# Designing an antibody Fv against a FeoA-like protein

The target is a ferrous iron transporter FeoA-like domain-containing protein from Marispirochaeta.

Target sequence: MESGINHPDHQLISLADVPPGAEVRIRSLRGGRGMRQRLLDLGVVPGEKIRVIRGGRGMPHVLMVKTSKIMLGHGIVRHILVSLSSSEDPPEEQN

Starting Fv, numbered sequentially along each chain: VH: QVQLQESGPGLVAPSQSLSITCTVSGFSLTDYNVNWVRQPPGKGLEWLGMIKKSGSTYYNSALKSRLSISKDNSKSQVFLKMNSLHTDDTARYYCARSINRIMAYWGQGTTVTVSS VL: DIVLTQSPASLSASVGETVTITCRASGNAQGYLAWYQQKQGKSPQLLVYYGKVLADGVPSRFSGSGSGTQYSLKINSLQPDDFGSYYCQHSSVKVWTFGGGTKLEIK

Modelled complex:
């Protein structure tokens, strides 16, 4: 019935495509066993909410995971699949 | 199933106020932001403002002195009020849900004509 | 406020052609740039968000690119269903704005 309605609510995207300031939820980790284990050790696990602090071509990505900032290379970040989350709002800024 | 539906007065006289209600279903206003966008006949889209899930509001800079956005979370309703109407305010008015700065779900829009 | 300058304002093309629409921002949009399609009498529909992420269900012949102040929407191999109006929109700061639109007509 509804033609052409595009709904990104549950769409999986690469964390590499998420701009700074956005909050997303980790859904899966791609890559080999060593890289996946390293990510898990850093708290980058499925179900976890994260915020992109900084990122860009040729620069390390900085993520906020719970209360910790972590730094990941471009090649690693592209293997982290996320979805947009409806469950929490970012901290509210003052007017 | 996410839905937004606008309901407005149709015809309003100049200098009066416009009130439009956006009724939502399939999601909670405590989880998502709602935006207002208008489109004059044959013209482009103009963002009017947003009410965030927290209740904070942001407005189009050129129009903010005339705009007020509010909501009632328990009724699943978002309200747009615009004062001191001009004939240039004739447009189709949409509400659109957003999260993470993405407007993916839109209502069908309601047409408001400002004419004496 | 960030002003979006969209070009061209109108465009005629044939089925099967490839077209590109550009959107220039007066300030850094920081990747918070979306593209919408609007067919006559219908609500806008999201095509691209975050500059280059294709919304779910959008055909792969659409692609978004760009960063900073320069963004583009490319439509490969135009189909009859692709004719209509296209808008860019930024959400990088508190006040959001749309580009002026591009009307894509069949030649």
């Amino acid at each position: 019935m509804e033609s052409g309605i595009n709904h990104p609510d549950h769409q999986l995207i690469s964390l590499a495509d998420v701009p700074p300031g956005a909050e997303v939820r980790i859904r899966s980790l791609r890559g080999g066993r060593g890289m996946r284990q390293r990510l898990l050790d850093l708290g980058v696990v499925p179900g976890e909410k994260i915020r992109v602090i900084r990122g860009g071509r040729g620069m390390p990505h900085v993520l906020m995971v719970k209360t910790s900032k972590i730094m990941l290379g471009h090649g690693i970040v592209r293997h982290i699949l996320v979805s947009l989350s409806s469950s929490e709002d970012p901290p509210e800024e003052q007017n | 199933q996410v839905q937004l539906q606008e309901s407005g007065p149709g015809l309003v006289a100049p200098s009066q106020s416009l009130s439009i209600t956006c009724t939502v279903s399939g999601f909670s206003l405590t989880d998502y932001n709602v935006n207002w966008v208008r489109q004059p006949p044959g013209k482009g889209l103009e963002w009017l403002g947003m009410i965030k899930k927290s209740g904070s509001t942001y407005y189009n800079s050129a129009l903010k002195s005339r705009l007020s956005i509010s909501k009632d979370n328990s009724k699943s309703q978002v309200f747009l009020k615009m004062n001191s109407l001009h004939t240039d305010d004739t447009a189709r008015y949409y509400c659109a849900r957003s999260i993470n700065r993405i407007m993916a779900y839109w209502g069908q829009g309601t047409t408001v004509t400002v004419s004496s | 406020d960030i002003v979006l300058t969209q070009s061209p304002a109108s465009l005629s093309a044939s089925v099967g052609e490839t077209v590109t629409i550009t959107c220039r921002a007066s300030g850094n949009a920081q990747g918070y740039l979306a593209w919408y399609q609007q067919k006559q009498g219908k609500s806008p529909q999201l095509l691209v968000y975050y500059g280059k992420v294709l919304a779910d269900g959008v055909p792969s012949r659409f692609s978004g690119s760009g960063s900073g102040t320069q963004y583009s929407l490319k439509i490969n191999s135009l189909q009859p269903d692709d004719f209509g109006s296209y808008y860019c929109q930024h959400s990088s700061v508190k006040v959001w704005t749309f580009g002026g639109g591009t009307k894509l007509e069949i030649k």

Every structure and binding outcome here is computed, and none has been measured.

## 1. Light-chain position 53

Problem: Light-chain Val53, in CDR-L2, rests against target Asp17. What does Val53Ile do?

Solution: The change is predicted to be neutral and is not kept. Isoleucine also reaches target Ile13, but light-chain Tyr50 loses that contact, so the effects may cancel.

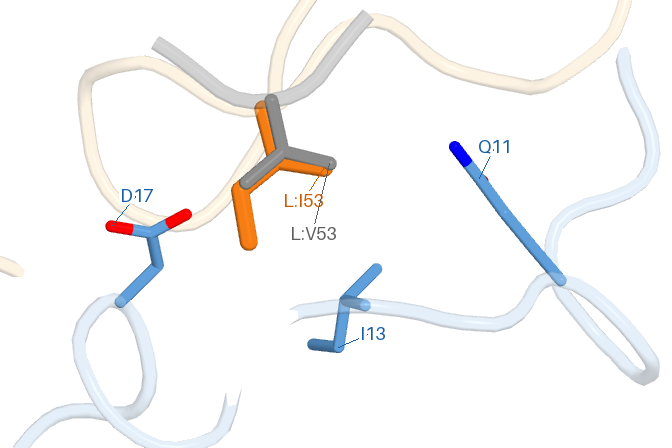
Light-chain Val53Ile near target Gln11, Ile13 and Asp17, with the old side chain gray, the new one orange and the target blue. Dashes in these pictures mark polar contacts in a single prediction; the text counts only contacts that most of the models share.

## 2. Charges in the third CDRs

Problem: Heavy-chain Asn100 touches target Leu84 and hydrogen-bonds to the Glu23 backbone. Heavy-chain Ser98 and light-chain Val93 have no steady target contact. How do heavy-chain Ser98Asp and Asn100Lys fare with light-chain Val93Arg?

Solution: This variant is a better predicted binder and becomes the working design. Lys100 keeps both interactions and also lies against Glu23, whose negative charge may suit it. Asp98 and Arg93 make no lasting contact, but no single change can be credited.

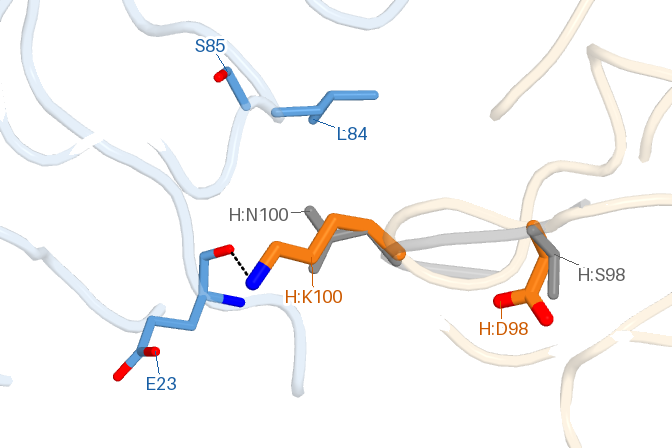
Heavy-chain Asn100Lys and Ser98Asp with target Glu23, Leu84 and Ser85.

## 3. Two tyrosines and an aspartate

Problem: Heavy-chain Tyr32 grazes target Asp9 and Ser86. Light-chain Tyr50 covers target Ile13, Val18 and Pro19, and light-chain Asp56 hydrogen-bonds to Gln11 through its backbone. What follows from Tyr32Pro, Tyr50His and Asp56Ser?

Solution: The set is predicted to be strongly deleterious and is dropped. No reliable binding arrangement emerges. Histidine may cover the nonpolar patch poorly, or proline may distort CDR-H1.

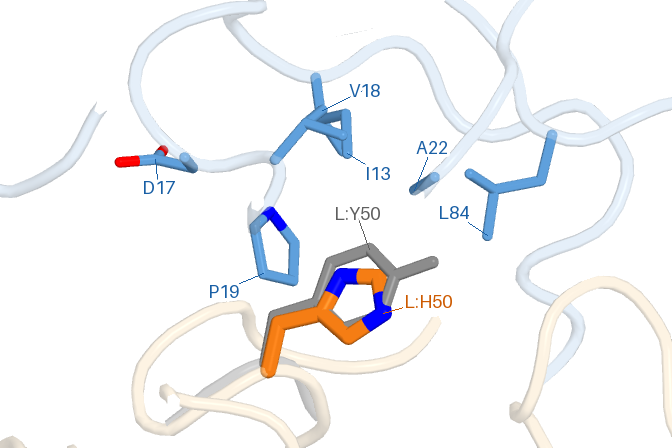
Light-chain Tyr50His, overlaid on the earlier pose, near target Ile13, Val18 and Pro19.

## 4. Light-chain position 55

Problem: Light-chain Ala55 sits against target Asn6. How does the bulkier Ala55Val compare?

Solution: A stronger binder is expected, and Val55 joins the working design. Valine only brushes target Ile5, Asn6 and Gln11, but neighboring light-chain Asp56 gains a hydrogen bond to Gln11. The branched side chain may help by positioning the loop.

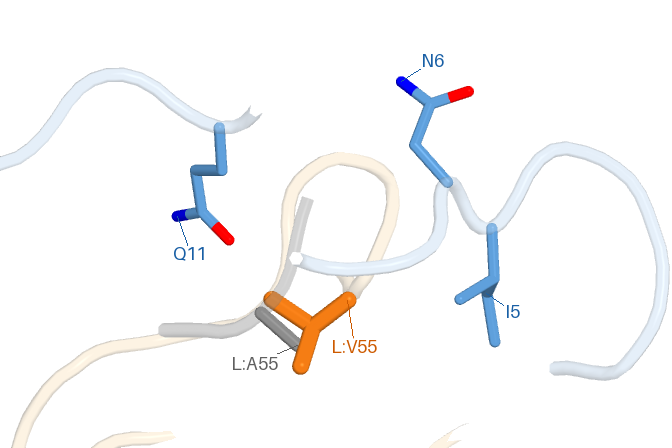
Light-chain Ala55Val with target Ile5, Asn6 and Gln11.

## 5. Light-chain position 92

Problem: Light-chain Ser92, in CDR-L3, has no steady target contact. Does Ser92Ile matter?

Solution: The variant is a poorer predicted binder, so serine stays. Isoleucine makes no lasting contact either, leaving the result unexplained.

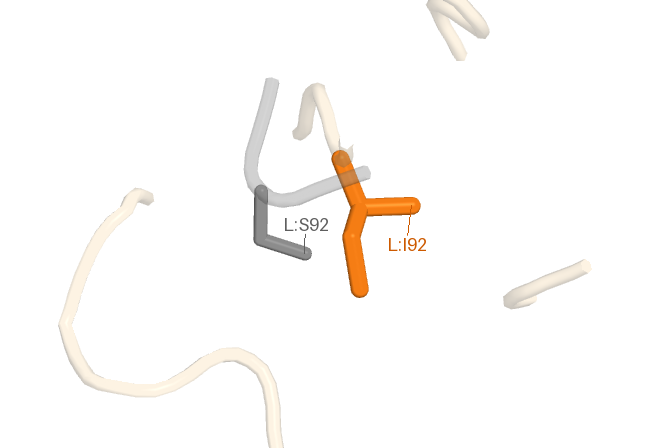
Light-chain Ser92Ile, with no target residue close enough to draw.

## 6. Light-chain positions 53, 56 and 92

Problem: In the light chain, Val53 touches target Asp17, Asp56 hydrogen-bonds to target Asn6 and Gln11, and Ser92 is away from the interface. What about Val53Thr, Asp56Glu and Ser92Thr?

Solution: Predicted binding is much weaker, and the working design stands. Thr53 makes only glancing contacts, Glu56 retains just its backbone bond to Gln11, and Thr92 stays clear. The longer acid may fit poorly, though the changes are not separated.

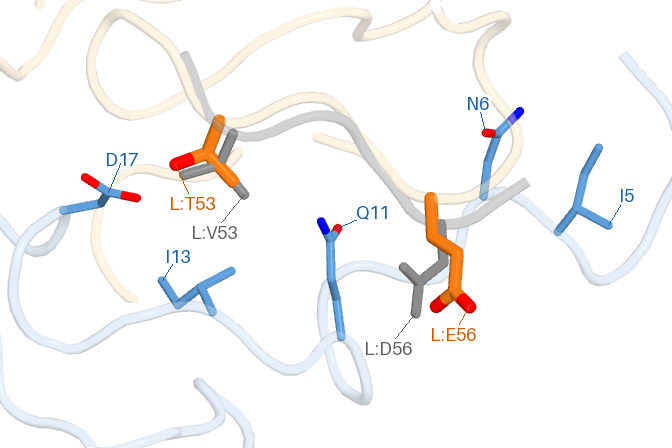
Light-chain Asp56Glu and Val53Thr near target Asn6, Gln11, Ile13 and Asp17.

## 7. Changes across three loops

Problem: Heavy-chain Ala104 touches target Pro8, light-chain Gln30 skims target Pro19 and Pro20, and light-chain Val53 meets target Asp17. How do Ala104Ser, Gln30Glu and Val53Ile work together?

Solution: They are predicted to be beneficial and enter the working design. Ser104 adds a hydrogen bond to target His7, Ile53 reaches Ile13, and Glu30 remains peripheral. Since Val53Ile alone was neutral earlier, the serine hydroxyl is a plausible but unproven contributor.

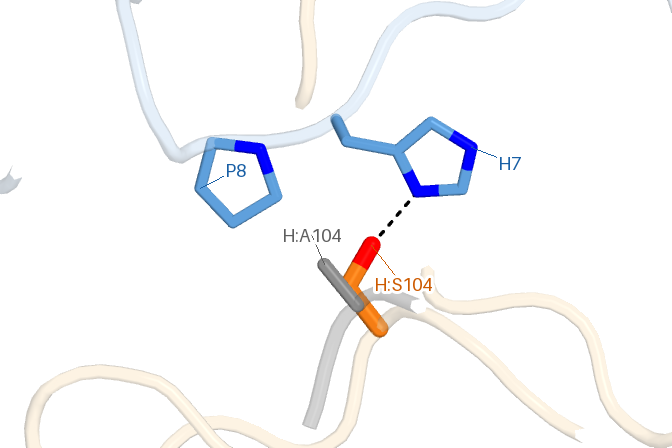
Heavy-chain Ala104Ser with target His7 and Pro8.

## 8. Heavy-chain position 99

Problem: Heavy-chain Ile99, in CDR-H3, contacts target Asp9 and Leu84. What does the aromatic Ile99Phe do?

Solution: Predicted binding is essentially unchanged, so isoleucine remains. Phenylalanine keeps both contacts and adds target Ser85, suggesting that a larger nonpolar group fits without helping.

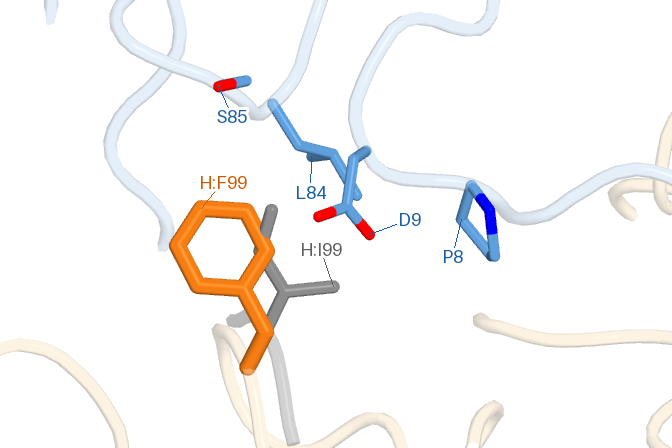
Heavy-chain Ile99Phe with target Asp9, Leu84 and Ser85.

## 9. Light-chain position 52

Problem: Light-chain Lys52 forms a salt bridge with target Asp17. What happens with Lys52Tyr?

Solution: This variant is expected to be a far weaker binder and is set aside. Tyrosine still touches Asp17 and hydrogen-bonds to target Arg57, but the salt bridge disappears and the pose shifts. The new bond probably cannot replace the charge pair.

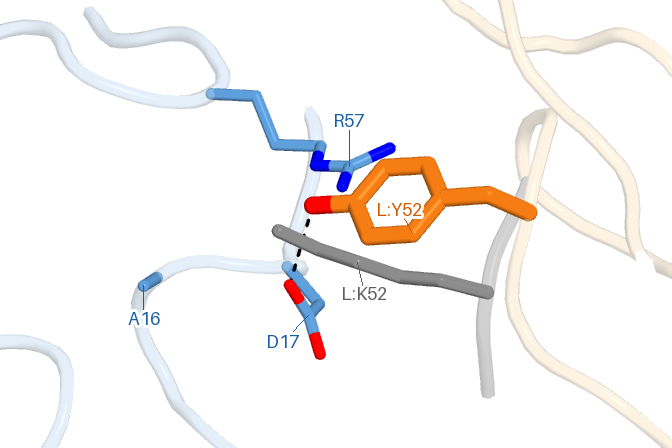
Light-chain Lys52Tyr with target Asp17 and Arg57.

## 10. Positions 104, 49 and 53

Problem: Heavy-chain Ser104 hydrogen-bonds to target His7. Light-chain framework Tyr49 lies on target Pro8 and hydrogen-bonds to Gln11, while light-chain Ile53 touches target Ile13 and Asp17. What do Ser104Ala, Tyr49Ile and Ile53Thr do?

Solution: The result is a much poorer predicted binder, and none is kept. The Fv shifts, Ile49 makes only faint contacts, and Thr53 leaves Asp17. Ala104 bonds to His7 through its backbone instead. Losing the tyrosine's ring and hydroxyl plausibly contributes.

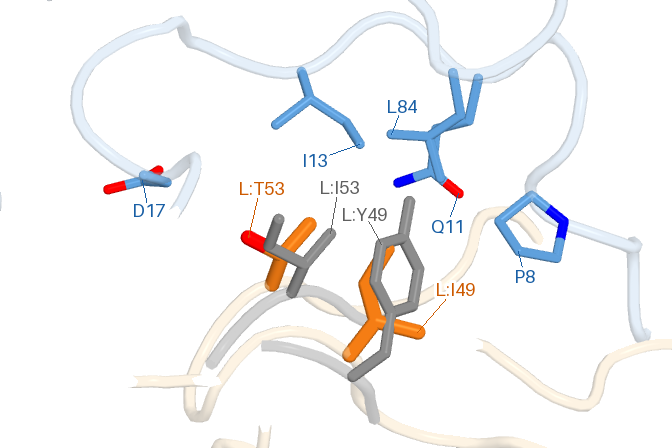
Light-chain Tyr49Ile and Ile53Thr near target Pro8, Gln11, Ile13 and Asp17.

## 11. Positions 104, 53 and 55

Problem: Heavy-chain Ser104 bonds to target His7, light-chain Ile53 contacts target Ile13 and Asp17, and light-chain Val55 skims target Ile5 to His7 and Gln11. How do Ser104Ala, Ile53Thr and Val55Ala fare?

Solution: They are predicted to be strongly deleterious and are discarded. The pose moves, Ala104 lacks the His7 bond, Thr53 contacts only loosely, and Ala55 settles on Asn6. Light-chain Asp56 loses its packing against Asn6, consistent with valine supporting that loop.

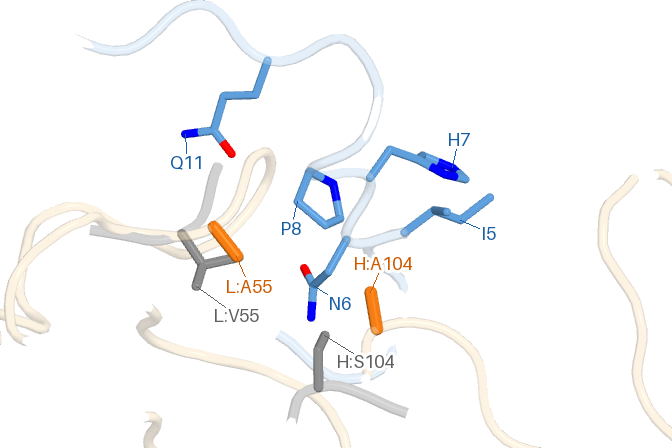
Heavy-chain Ser104Ala and light-chain Val55Ala near target Asn6, His7 and Pro8.

## 12. Light-chain position 30

Problem: Light-chain Glu30, in CDR-L1, lightly touches target Pro19 and Pro20. Does the nonpolar Glu30Val make a difference?

Solution: It is predicted to be neutral, and glutamate stays. Valine rests against Pro20, but this edge position seems to contribute little.

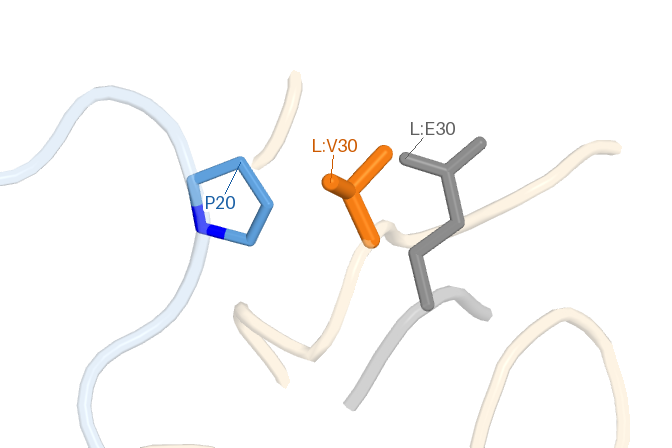
Light-chain Glu30Val with target Pro20.

## 13. Positions 32, 99 and 55

Problem: Heavy-chain Tyr32 grazes target Asp9, heavy-chain Ile99 contacts Asp9 and Leu84, and light-chain Val55 skims the target's N-terminal loop. What comes of Tyr32His, Ile99Val and Val55Ala?

Solution: A far weaker binder is expected, so the working design holds. His32 has no steady contact, Val99 trades Asp9 for Pro8, and Ala55 meets Asn6. Heavy-chain Ser104 also loses its His7 bond. Reverting the helpful Val55 probably explains part of the decline.

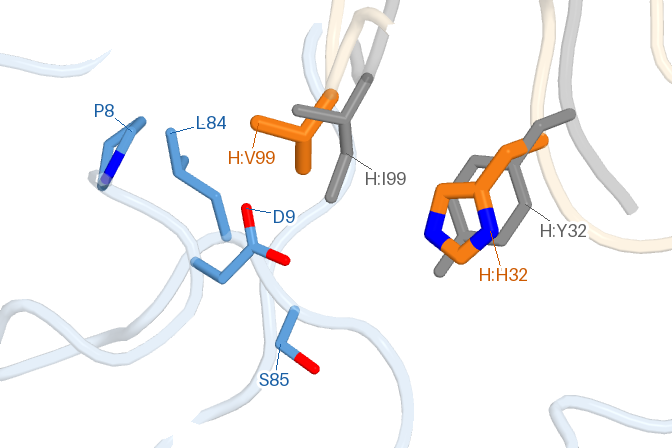
Heavy-chain Ile99Val and Tyr32His near target Pro8, Asp9 and Leu84.

## 14. Light-chain positions 49, 50 and 52

Problem: In the light chain, Tyr49 engages target Pro8 and Gln11, Tyr50 covers target Pro19 and Leu84, and Lys52 pairs with target Asp17. What about Tyr49Glu, Tyr50Gly and Lys52Arg?

Solution: The combination is predicted to be severely deleterious and is not kept. The complex cannot be modelled with confidence. Arginine preserves the positive charge, so removing both aromatic rings is the likelier cause.

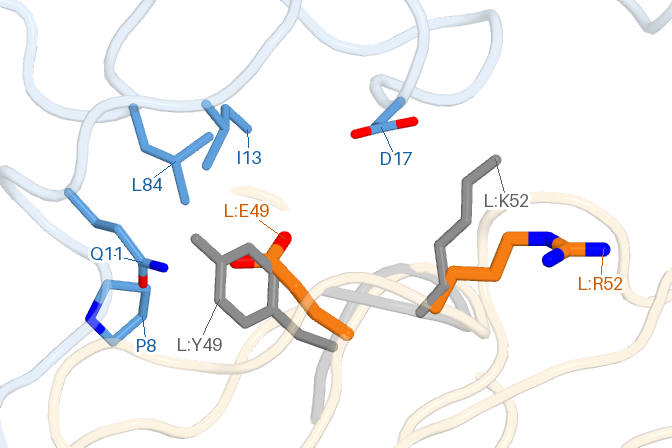
Light-chain Lys52Arg and Tyr49Glu, overlaid on the earlier pose, near target Pro8, Gln11 and Asp17.

## 15. Three aromatic side chains

Problem: Heavy-chain Lys100 touches target Leu84 and bonds to the Glu23 backbone. Heavy-chain Ile102 brushes target Pro8 and Leu84, and light-chain Gly31 brushes target Pro19. How do Lys100Trp, Ile102Tyr and Gly31Phe fare?

Solution: This variant is a much poorer predicted binder and is dropped. Trp100 spreads over target Gly21 to Glu23, Ser87 and Glu88 but lacks the hydrogen bond. Tyr102 has no lasting contact. Phe31 meets Pro19, while light-chain Tyr32 loses that contact and its bond to the target Ala22 backbone. The added bulk may displace useful interactions.

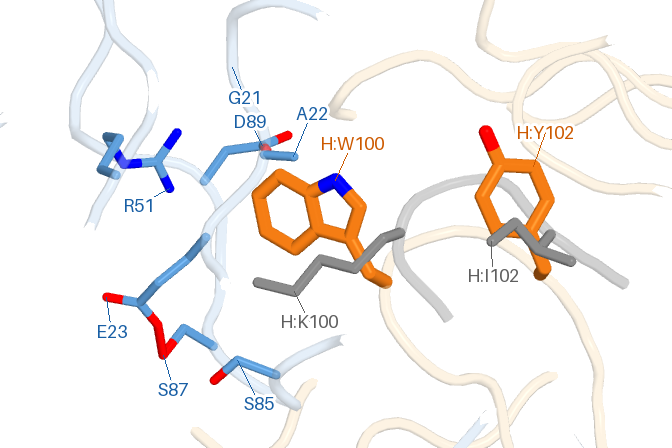
Heavy-chain Lys100Trp and Ile102Tyr near target Gly21, Ala22, Glu23 and Ser87.

## What this target wants

The best design comes from variant 7 and is expected to be a far stronger binder than the start. It carries heavy-chain Ser98Asp, Asn100Lys and Ala104Ser, and light-chain Gln30Glu, Val53Ile, Ala55Val and Val93Arg.

Final sequence: VH: QVQLQESGPGLVAPSQSLSITCTVSGFSLTDYNVNWVRQPPGKGLEWLGMIKKSGSTYYNSALKSRLSISKDNSKSQVFLKMNSLHTDDTARYYCARDIKRIMSYWGQGTTVTVSS VL: DIVLTQSPASLSASVGETVTITCRASGNAEGYLAWYQQKQGKSPQLLVYYGKILVDGVPSRFSGSGSGTQYSLKINSLQPDDFGSYYCQHSSRKVWTFGGGTKLEIK

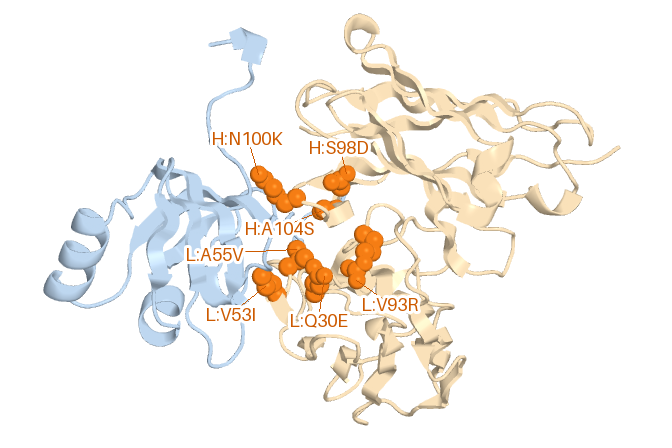
The final complex, with the target pale blue, the binder pale orange and changed side chains as orange spheres.

In the light chain, the predictions favor a positive charge at 52 facing target Asp17, and valine at 55 beside Asp56, which bonds to target Asn6 and Gln11. With less direct evidence, they favor tyrosines at 32, 49 and 50 against the target's proline-rich surface, and valine or isoleucine at 53.

In the heavy chain, the modelled interface relies on Arg97 pairing with target Asp9, a sizeable nonpolar residue at 99 against Leu84, Lys100 reaching the Glu23 backbone, and Ser104 bonding to His7.

The predictions disfavor light-chain Lys52Tyr and Ser92Ile. They also disfavor combinations that remove light-chain Tyr49 or Tyr50, put threonine at light-chain 53, or introduce several aromatics at once. Extra contact alone does not reliably improve predicted binding, so preserve the charge pairs and hydrogen bonds first.